# Design review: a nanobody against a MurR/RpiR family regulator

Target, a MurR/RpiR family transcriptional regulator from Pseudomonadota: MPTKRSGPAATIPKNYEGIVNLITREYPNLSTGFQQIARFLTQNPNVVALESINAVAAKCQTHPSSLVRFAQNLGYSGFKQLQSVFQTRLATAAPRISRAHQRSRK

Starting nanobody (VHH): DVQLQASGGGSVQAGGSLRLSCVASQNVTFKGTAGWYRQVPGSQRERVALIMPTVIYYAGSVEGRFTISRDNAKNSIYLQMNNLKPEDSAVYYCRALNEGSYWGQGTQVTVSS

The predicted pose of the binder on its target:
Amino acid sequence: MPTKRSGPAATIPKNYEGIVNLITREYPNLSTGFQQIARFLTQNPNVVALESINAVAAKCQTHPSSLVRFAQNLGYSGFKQLQSVFQTRLATAAPRISRAHQRSRK
Amino acid sequence: DVQLQASGGGSVQAGGSLRLSCVASQNVTFKGTAGWYRQVPGSQRERVALIMPTVIYYAGSVEGRFTISRDNAKNSIYLQMNNLKPEDSAVYYCRALNEGSYWGQGTQVTVSS
Repeated sequence: MPTKRSGPAATIPKNYEGIVNLITREYPNLSTGFQQIARFLTQNPNVVALESINAVAAKCQTHPSSLVRFAQNLGYSGFKQLQSVFQTRLATAAPRISRAHQRSRK
Repeated sequence: DVQLQASGGGSVQAGGSLRLSCVASQNVTFKGTAGWYRQVPGSQRERVALIMPTVIYYAGSVEGRFTISRDNAKNSIYLQMNNLKPEDSAVYYCRALNEGSYWGQGTQVTVSS
């Protein structure tokens, strides 16, 4: 019996490059308000990664509930999960010192 | 003023199938992101499936058994549920996501073992 998949299925992005690619791909299909949020988040990744939802909402000139809905629109459970993905940018930006042919820079 | 109407729930034995439907009324569309969620009493509503213009997501517990689809001409989304399990018993809600959030009234699915 074949394992059936209908339509394109994916896993929500778990790293910064992945979420930026998703936002960019979805951008033309977002409402005007969600496009404003999308621009703010991609232009201010450190703010998103480090500040509270209330602070991000204030700086984005939107309500915290809109940030929650934006995250859910992209498949995340809420802003905290989206924020954790932006936080990977800080981890992946730091150089890793490791031996060759392991988890090393080569 | 009902904006999303969910239907298609019912009782079925384990291993059975159901197809849920949700139709949006005039000022709400399913052209953006839409989805199906479910809730059992005493729990938070959980995402089951989400359809976006470029991608579809499923909860791990339903992947391979459930299929979300969209018919823009009928302003409707669907959830085909195959190989149903008692754990799938819940009220199922459709949702239209855009700047706002719109929910259907729910349709009960009951799967007996």

The site spans the target's N-terminal loop from Pro8 to Pro13, a helical stretch bearing Leu22, Arg25, Glu26 and Asn29, and another bearing Arg69, Gln72, Asn73 and Leu74, followed by Gly75. The nanobody's CDR2 meets the loop, the first helical stretch and Leu74, while CDR3 faces Arg69 and Gln72. Its CDR1 residue Thr33 hydrogen-bonds to target Asn73, and its framework Arg47 to the backbone of Gly75. Numbering runs sequentially along each chain, without an antibody scheme.

All structures here are computed models, and every binding outcome is a prediction drawn from them rather than a measurement. Each candidate is made from and compared with the current lead, initially the starting nanobody.

## CDR2 along the N-terminal loop

Y57R is predicted to be strongly deleterious. The binder's Tyr57 lies against target Ala10, Thr11, Ile12 and Gly75, whereas the arginine candidate cannot be placed reliably on the target. A flexible, charged chain is probably a poor substitute for a broad ring on this largely nonpolar surface.

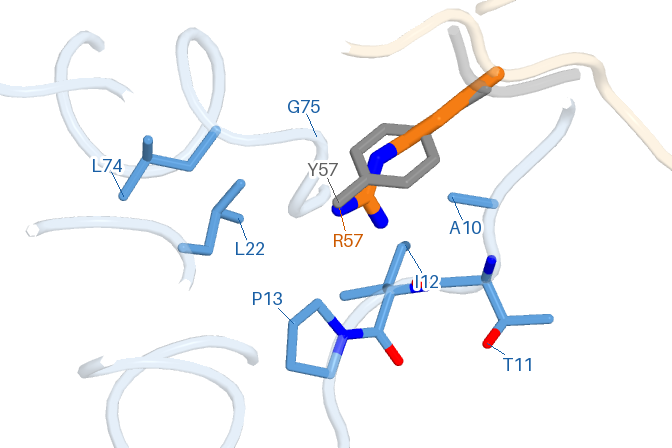
Y57R near target Ala10, Thr11, Ile12 and Gly75, with the old side chain in gray, the new one in orange and target residues in blue. Each close-up shows one of several predicted models, with close polar atoms joined by dashes; the text follows the consensus of the predictions, so the two can differ.

V55F, also in CDR2, is expected to be highly deleterious. Valine touches target Ala10, and phenylalanine keeps that contact while reaching Leu22. However, binder Met52 loses target Glu26, Tyr57 loses Thr11 and Tyr58 loses Ala9. The larger ring seems to gain its contact by displacing its neighbors.

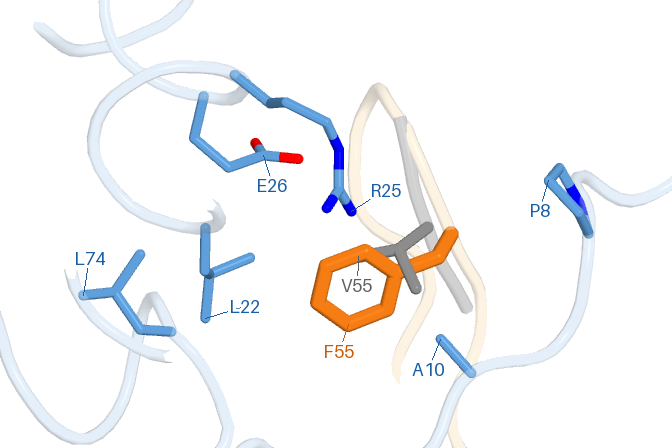
V55F beside target Ala10 and Leu22.

## CDR3 at Arg69 and Gln72

The prediction for S101L is deleterious. The binder's serine rests against target Arg69, but leucine finds no consistent partner, and the hydrogen bond from binder Arg95 to target Gln72 disappears. A bulky hydrophobe may be ill suited to this charged surroundings.

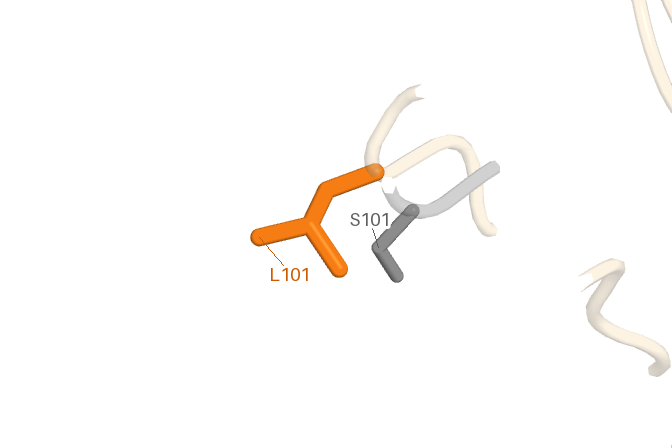
S101L, with the old binder laid onto the new pose and no target residue close enough to draw.

R95H is likewise predicted to be deleterious. The binder's arginine hydrogen-bonds to target Gln72, while histidine, probably too short, makes no lasting contact. Elsewhere, the backbone of binder Leu97 gains a hydrogen bond to target Asn73, Val55 leaves Ala10, and Ile56 loses its backbone bond to Pro8.

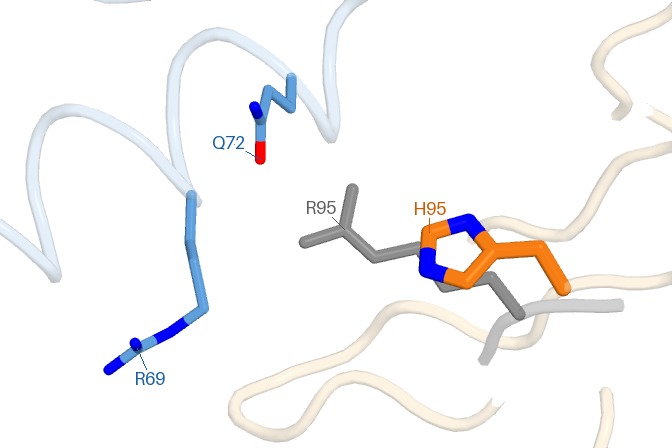
R95H near target Arg69 and Gln72.

## The surface around Asn73 and Leu74

M52N is modeled as strongly deleterious. Met52, in the binder's CDR2, sits against target Glu26 and Leu74, and with asparagine there is no dependable model of the complex. A short polar amide presumably cannot supply the nonpolar surface that Leu74 favors.

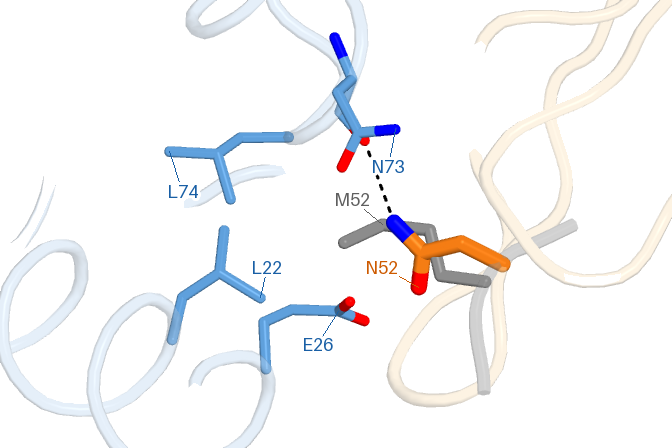
M52N near target Leu22, Glu26 and Leu74.

For M52H, the predicted effect is also severely deleterious. The binding arrangement again becomes uncertain, so no new contacts can be trusted. Histidine is closer to methionine in size, but its rigid, polar ring may fit poorly between target Glu26 and Leu74.

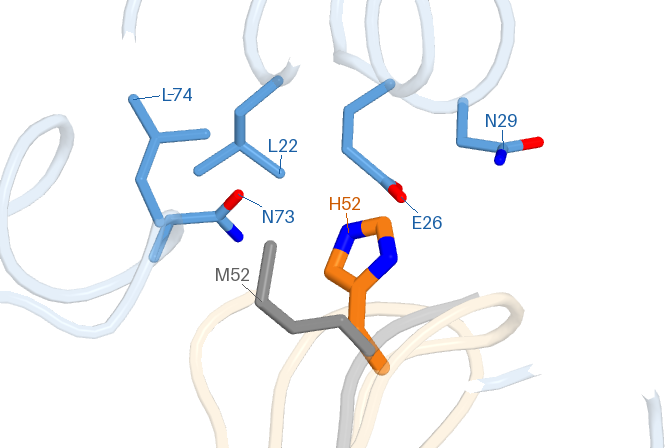
M52H with target Glu26, Asn73 and Leu74.

L97D, in CDR3, is predicted to be highly deleterious. The binder's leucine leans on target Gln72, and the aspartate candidate has no well-defined docking position. Trading that nonpolar cover for a charge that is costly to take out of water is a plausible cause.

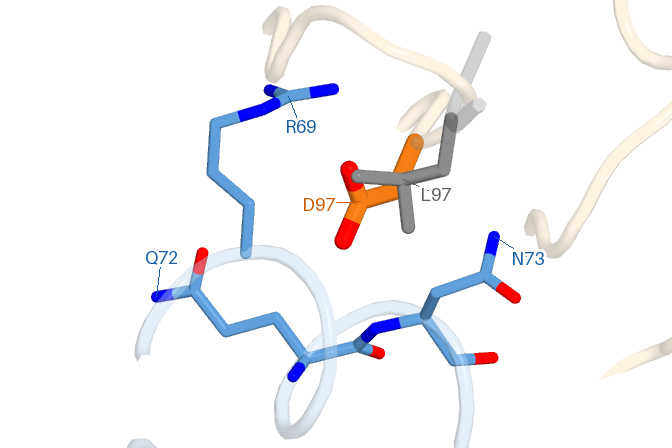
L97D near target Arg69, Gln72 and Asn73.

M52L is predicted to be beneficial, and this candidate becomes the current lead. Leucine retains methionine's contacts with target Glu26 and Leu74, and may fill the same space with less flexibility to give up on binding. Binder Leu97 gains a backbone hydrogen bond to target Asn73, while Val55 loses Ala10 and Ile56 loses its backbone bond to Pro8. The same shifts accompany R95H, so they do not explain the gain by themselves.

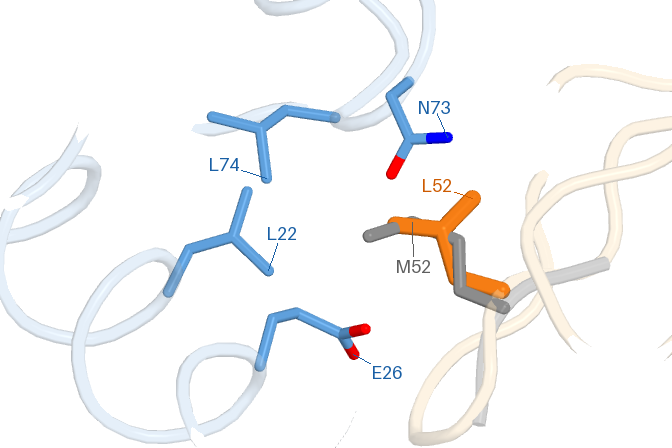
M52L beside target Glu26 and Leu74.

## CDR2 at Arg25, Glu26 and Asn29

On the Leu52 lead, T54V is expected to be strongly deleterious. The binder's threonine hydrogen-bonds through its side chain to target Arg25 and Glu26. Valine still touches both and keeps the backbone bond to Glu26, but cannot make the side-chain bonds. Because the two residues are nearly the same shape, the comparison points to the hydroxyl as the important feature.

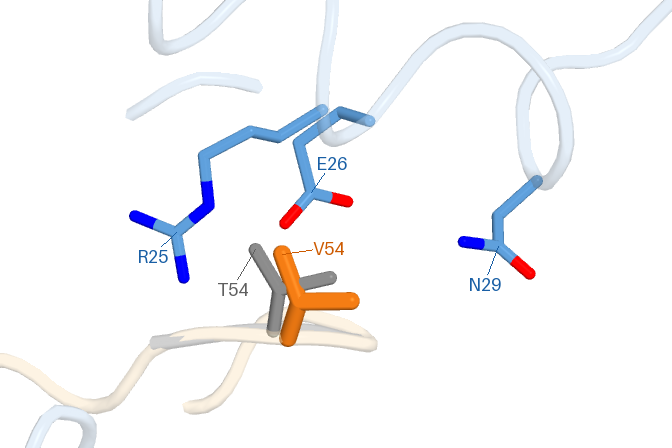
T54V facing target Arg25, Glu26 and Asn29.

The neighboring change P53L carries a severely deleterious prediction. In the current lead, the binder's proline contacts target Glu26 and Asn29, and leucine leaves the complex without a trustworthy model. Proline may hold the CDR2 turn in shape, or leucine may simply be too large.

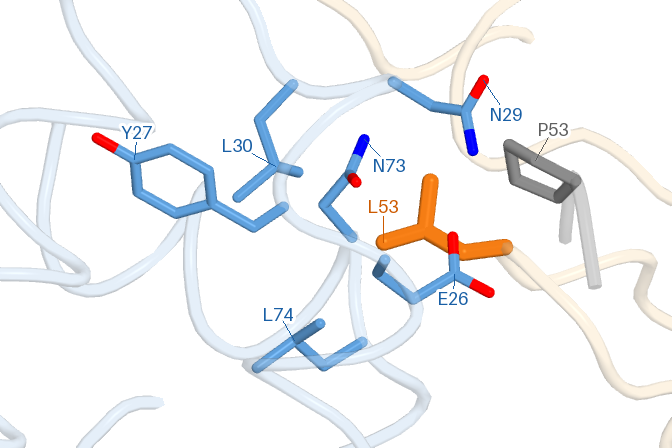
P53L near target Glu26 and Asn29, with the variant laid onto the earlier design's pose.

## Side chains around Ile12, Asn73 and Leu74

L97S is predicted to be strongly deleterious. Binder Leu97 covers target Gln72 and bonds to Asn73 through its backbone, whereas serine only grazes Asn73. Together with L97D, this suggests that the position needs nonpolar bulk, even though its partners are polar.

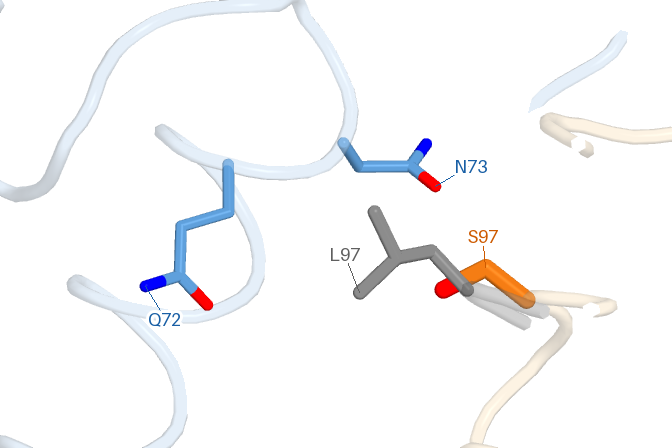
L97S beside target Gln72 and Asn73.

Y57G is computed to be highly deleterious. Glycine removes the binder ring that lies across target Ala10, Thr11 and Ile12, and no reliable placement remains. Lost surface is the likely reason, perhaps compounded by a looser backbone.

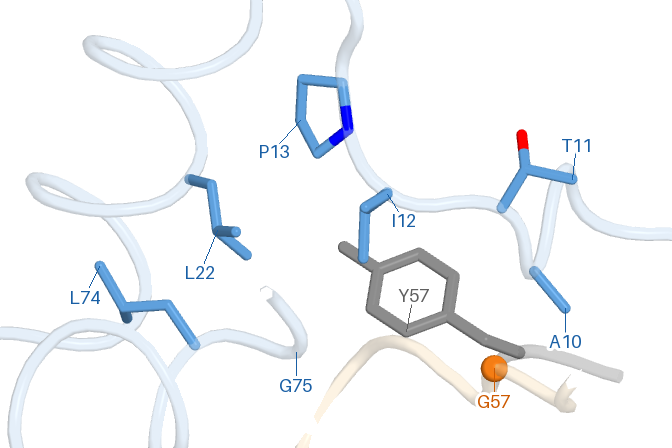
Y57G near target Ala10, Thr11 and Ile12.

The isomer swap L52I is predicted to be deleterious. Isoleucine keeps leucine's contact with target Glu26 but loses Leu74. Binder Val55 regains target Ala10, while Leu97 loses its backbone bond to Asn73. Hydrophobicity alone appears insufficient, since branching next to the backbone may steer the side chain away from Leu74.

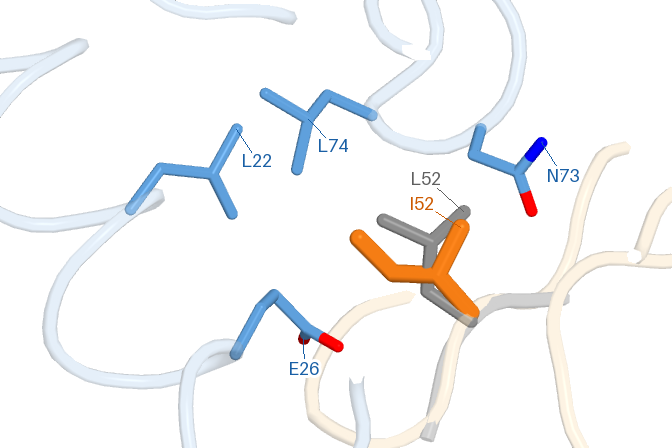
L52I with target Leu22, Glu26 and Leu74.

With Y57V, the prediction is strongly deleterious. The binder's tyrosine spans target Ala10 through Ile12, while the valine candidate settles into no convincing arrangement. As with arginine and glycine, the missing broad, flat ring is the likely problem, and a small hydrophobe does not replace it.

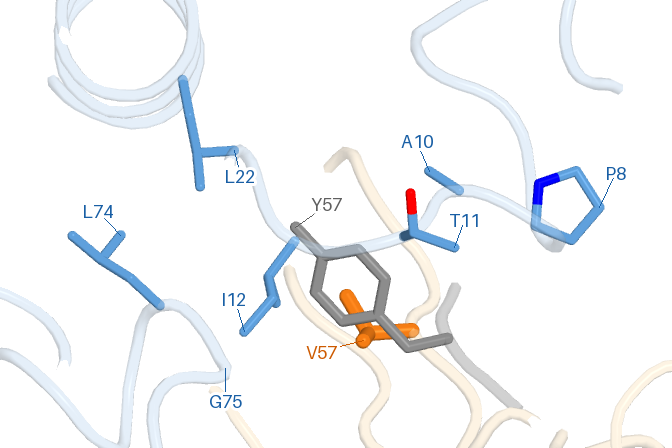
Y57V near target Ala10, Thr11, Ile12 and Gly75.

L52P is expected to be severely deleterious. The binder's leucine bridges target Glu26 and Leu74, and proline yields no dependable complex. It has less reach and, placed directly before Pro53, may distort CDR2.

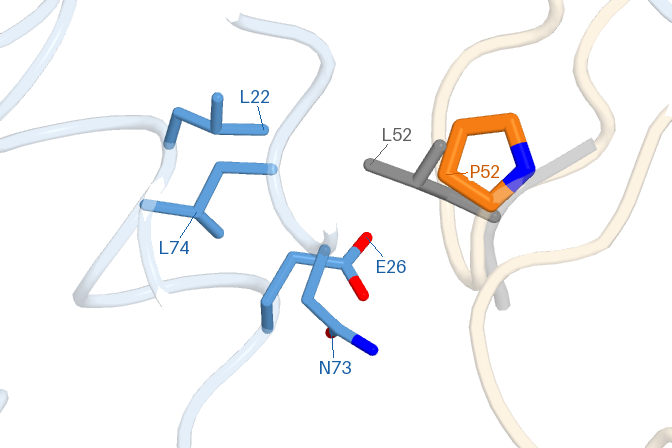
L52P near target Glu26 and Leu74, with the variant laid onto the earlier design's pose.

## Polar contacts on the two helices

S101D is predicted to be beneficial and is carried forward with M52L in the current lead. In the Leu52 design, binder Ser101 has no consistent target contact, whereas aspartate rests against Arg69. Attraction between opposite charges is a reasonable explanation and fits the poorer prediction for leucine here, although no salt bridge is established. Binder Leu97 also exchanges its backbone bond to target Asn73 for close contact with that residue.

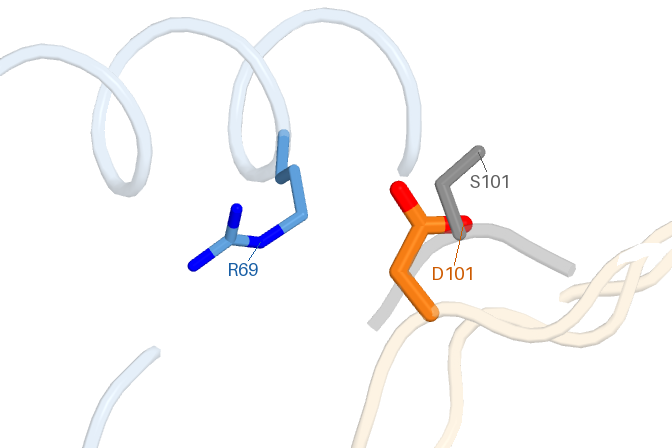
S101D beside target Arg69.

On this lead, R95G is modeled as strongly deleterious. Glycine gives up the binder arginine's hydrogen bond to target Gln72 and makes no stable contact of its own. Binder Leu97 also loses Gln72 and Asn73, and Thr54 loses its bond to Arg25. These wider losses suggest that Arg95 helps position the rest of the interface.

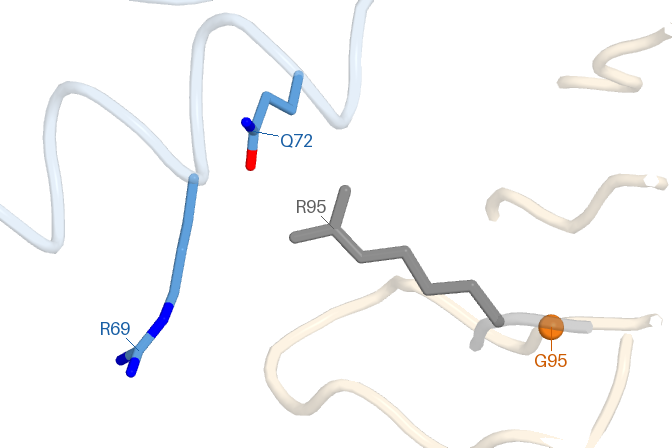
R95G near target Arg69 and Gln72.

T54I is predicted to be highly deleterious. Isoleucine lacks the binder hydroxyl that bonds to target Arg25 and Glu26, and the candidate cannot be placed with confidence. This agrees with T54V, and the extra bulk may add crowding.

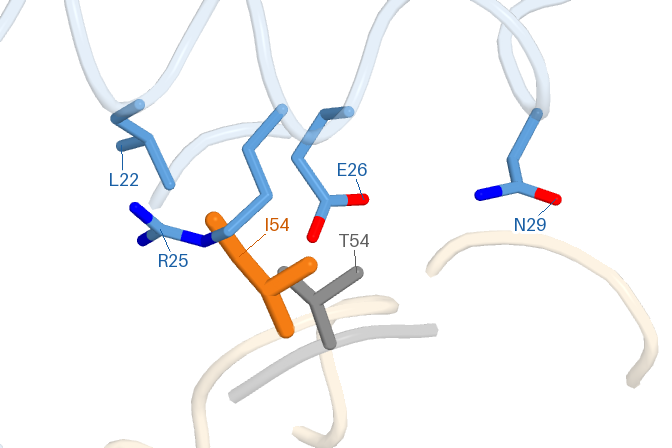
T54I near target Arg25 and Glu26, with the variant laid onto the earlier design's pose.

R95H, now alongside Leu52 and Asp101, is predicted to be strongly deleterious. Histidine again fails to replace the hydrogen bond to target Gln72, and binder Asp101 loses its contact with Arg69. The predicted penalty is larger than in the starting nanobody, possibly because the Asp101 contact depends on Arg95.

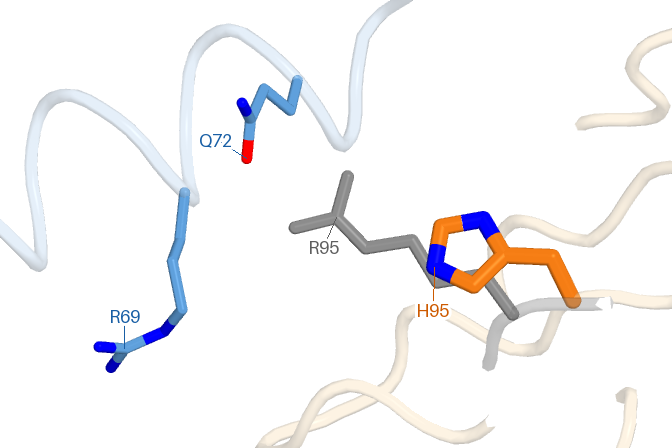
The R95H change near target Arg69 and Gln72.

## The resulting interface

The best design overall is M52L/S101D. It is predicted to bind far better than the starting nanobody, and its interface is modeled with confidence.

Final sequence: DVQLQASGGGSVQAGGSLRLSCVASQNVTFKGTAGWYRQVPGSQRERVALILPTVIYYAGSVEGRFTISRDNAKNSIYLQMNNLKPEDSAVYYCRALNEGDYWGQGTQVTVSS

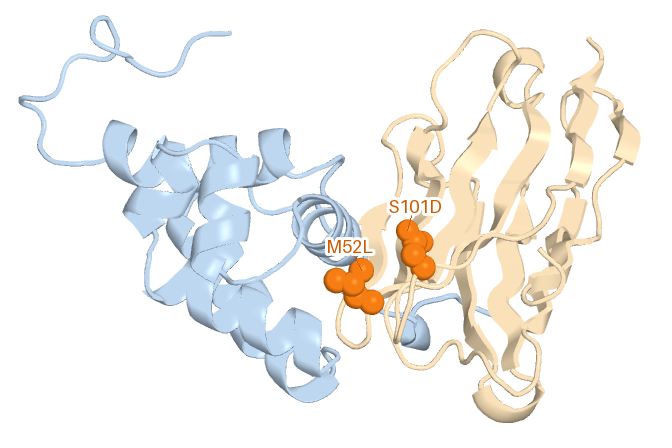
The whole final complex, with the target in pale blue, the binder in pale orange and the changed side chains, Leu52 and Asp101, as orange spheres.

## What this target wants from a binder

In CDR2, the predictions favor a broad aromatic ring at binder position 57, where tyrosine covers target Ala10, Thr11, Ile12 and Gly75. Position 52 favors a nonpolar side chain that reaches both Glu26 and Leu74, with leucine ahead of methionine and isoleucine. At position 54, threonine's hydroxyl suits Arg25 and Glu26, flanked by compact proline at 53 and valine at 55.

In CDR3, the models favor arginine at 95 to hydrogen-bond with target Gln72, leucine at 97 to cover Gln72 and Asn73, and aspartate at 101 next to Arg69. Binder Thr33, Arg47 and Ile56 keep hydrogen bonds to target Asn73, Gly75 and Ala10, respectively, and Tyr58 touches Ala9, but none of these is tested by a change.

The predictions argue against polar residues or proline at binder position 52, extra bulk at 53 or 55, and loss of the hydroxyl at 54 or the ring at 57. They also disfavor a shorter side chain at 95, small polar or acidic residues at 97, and a bulky hydrophobe at 101.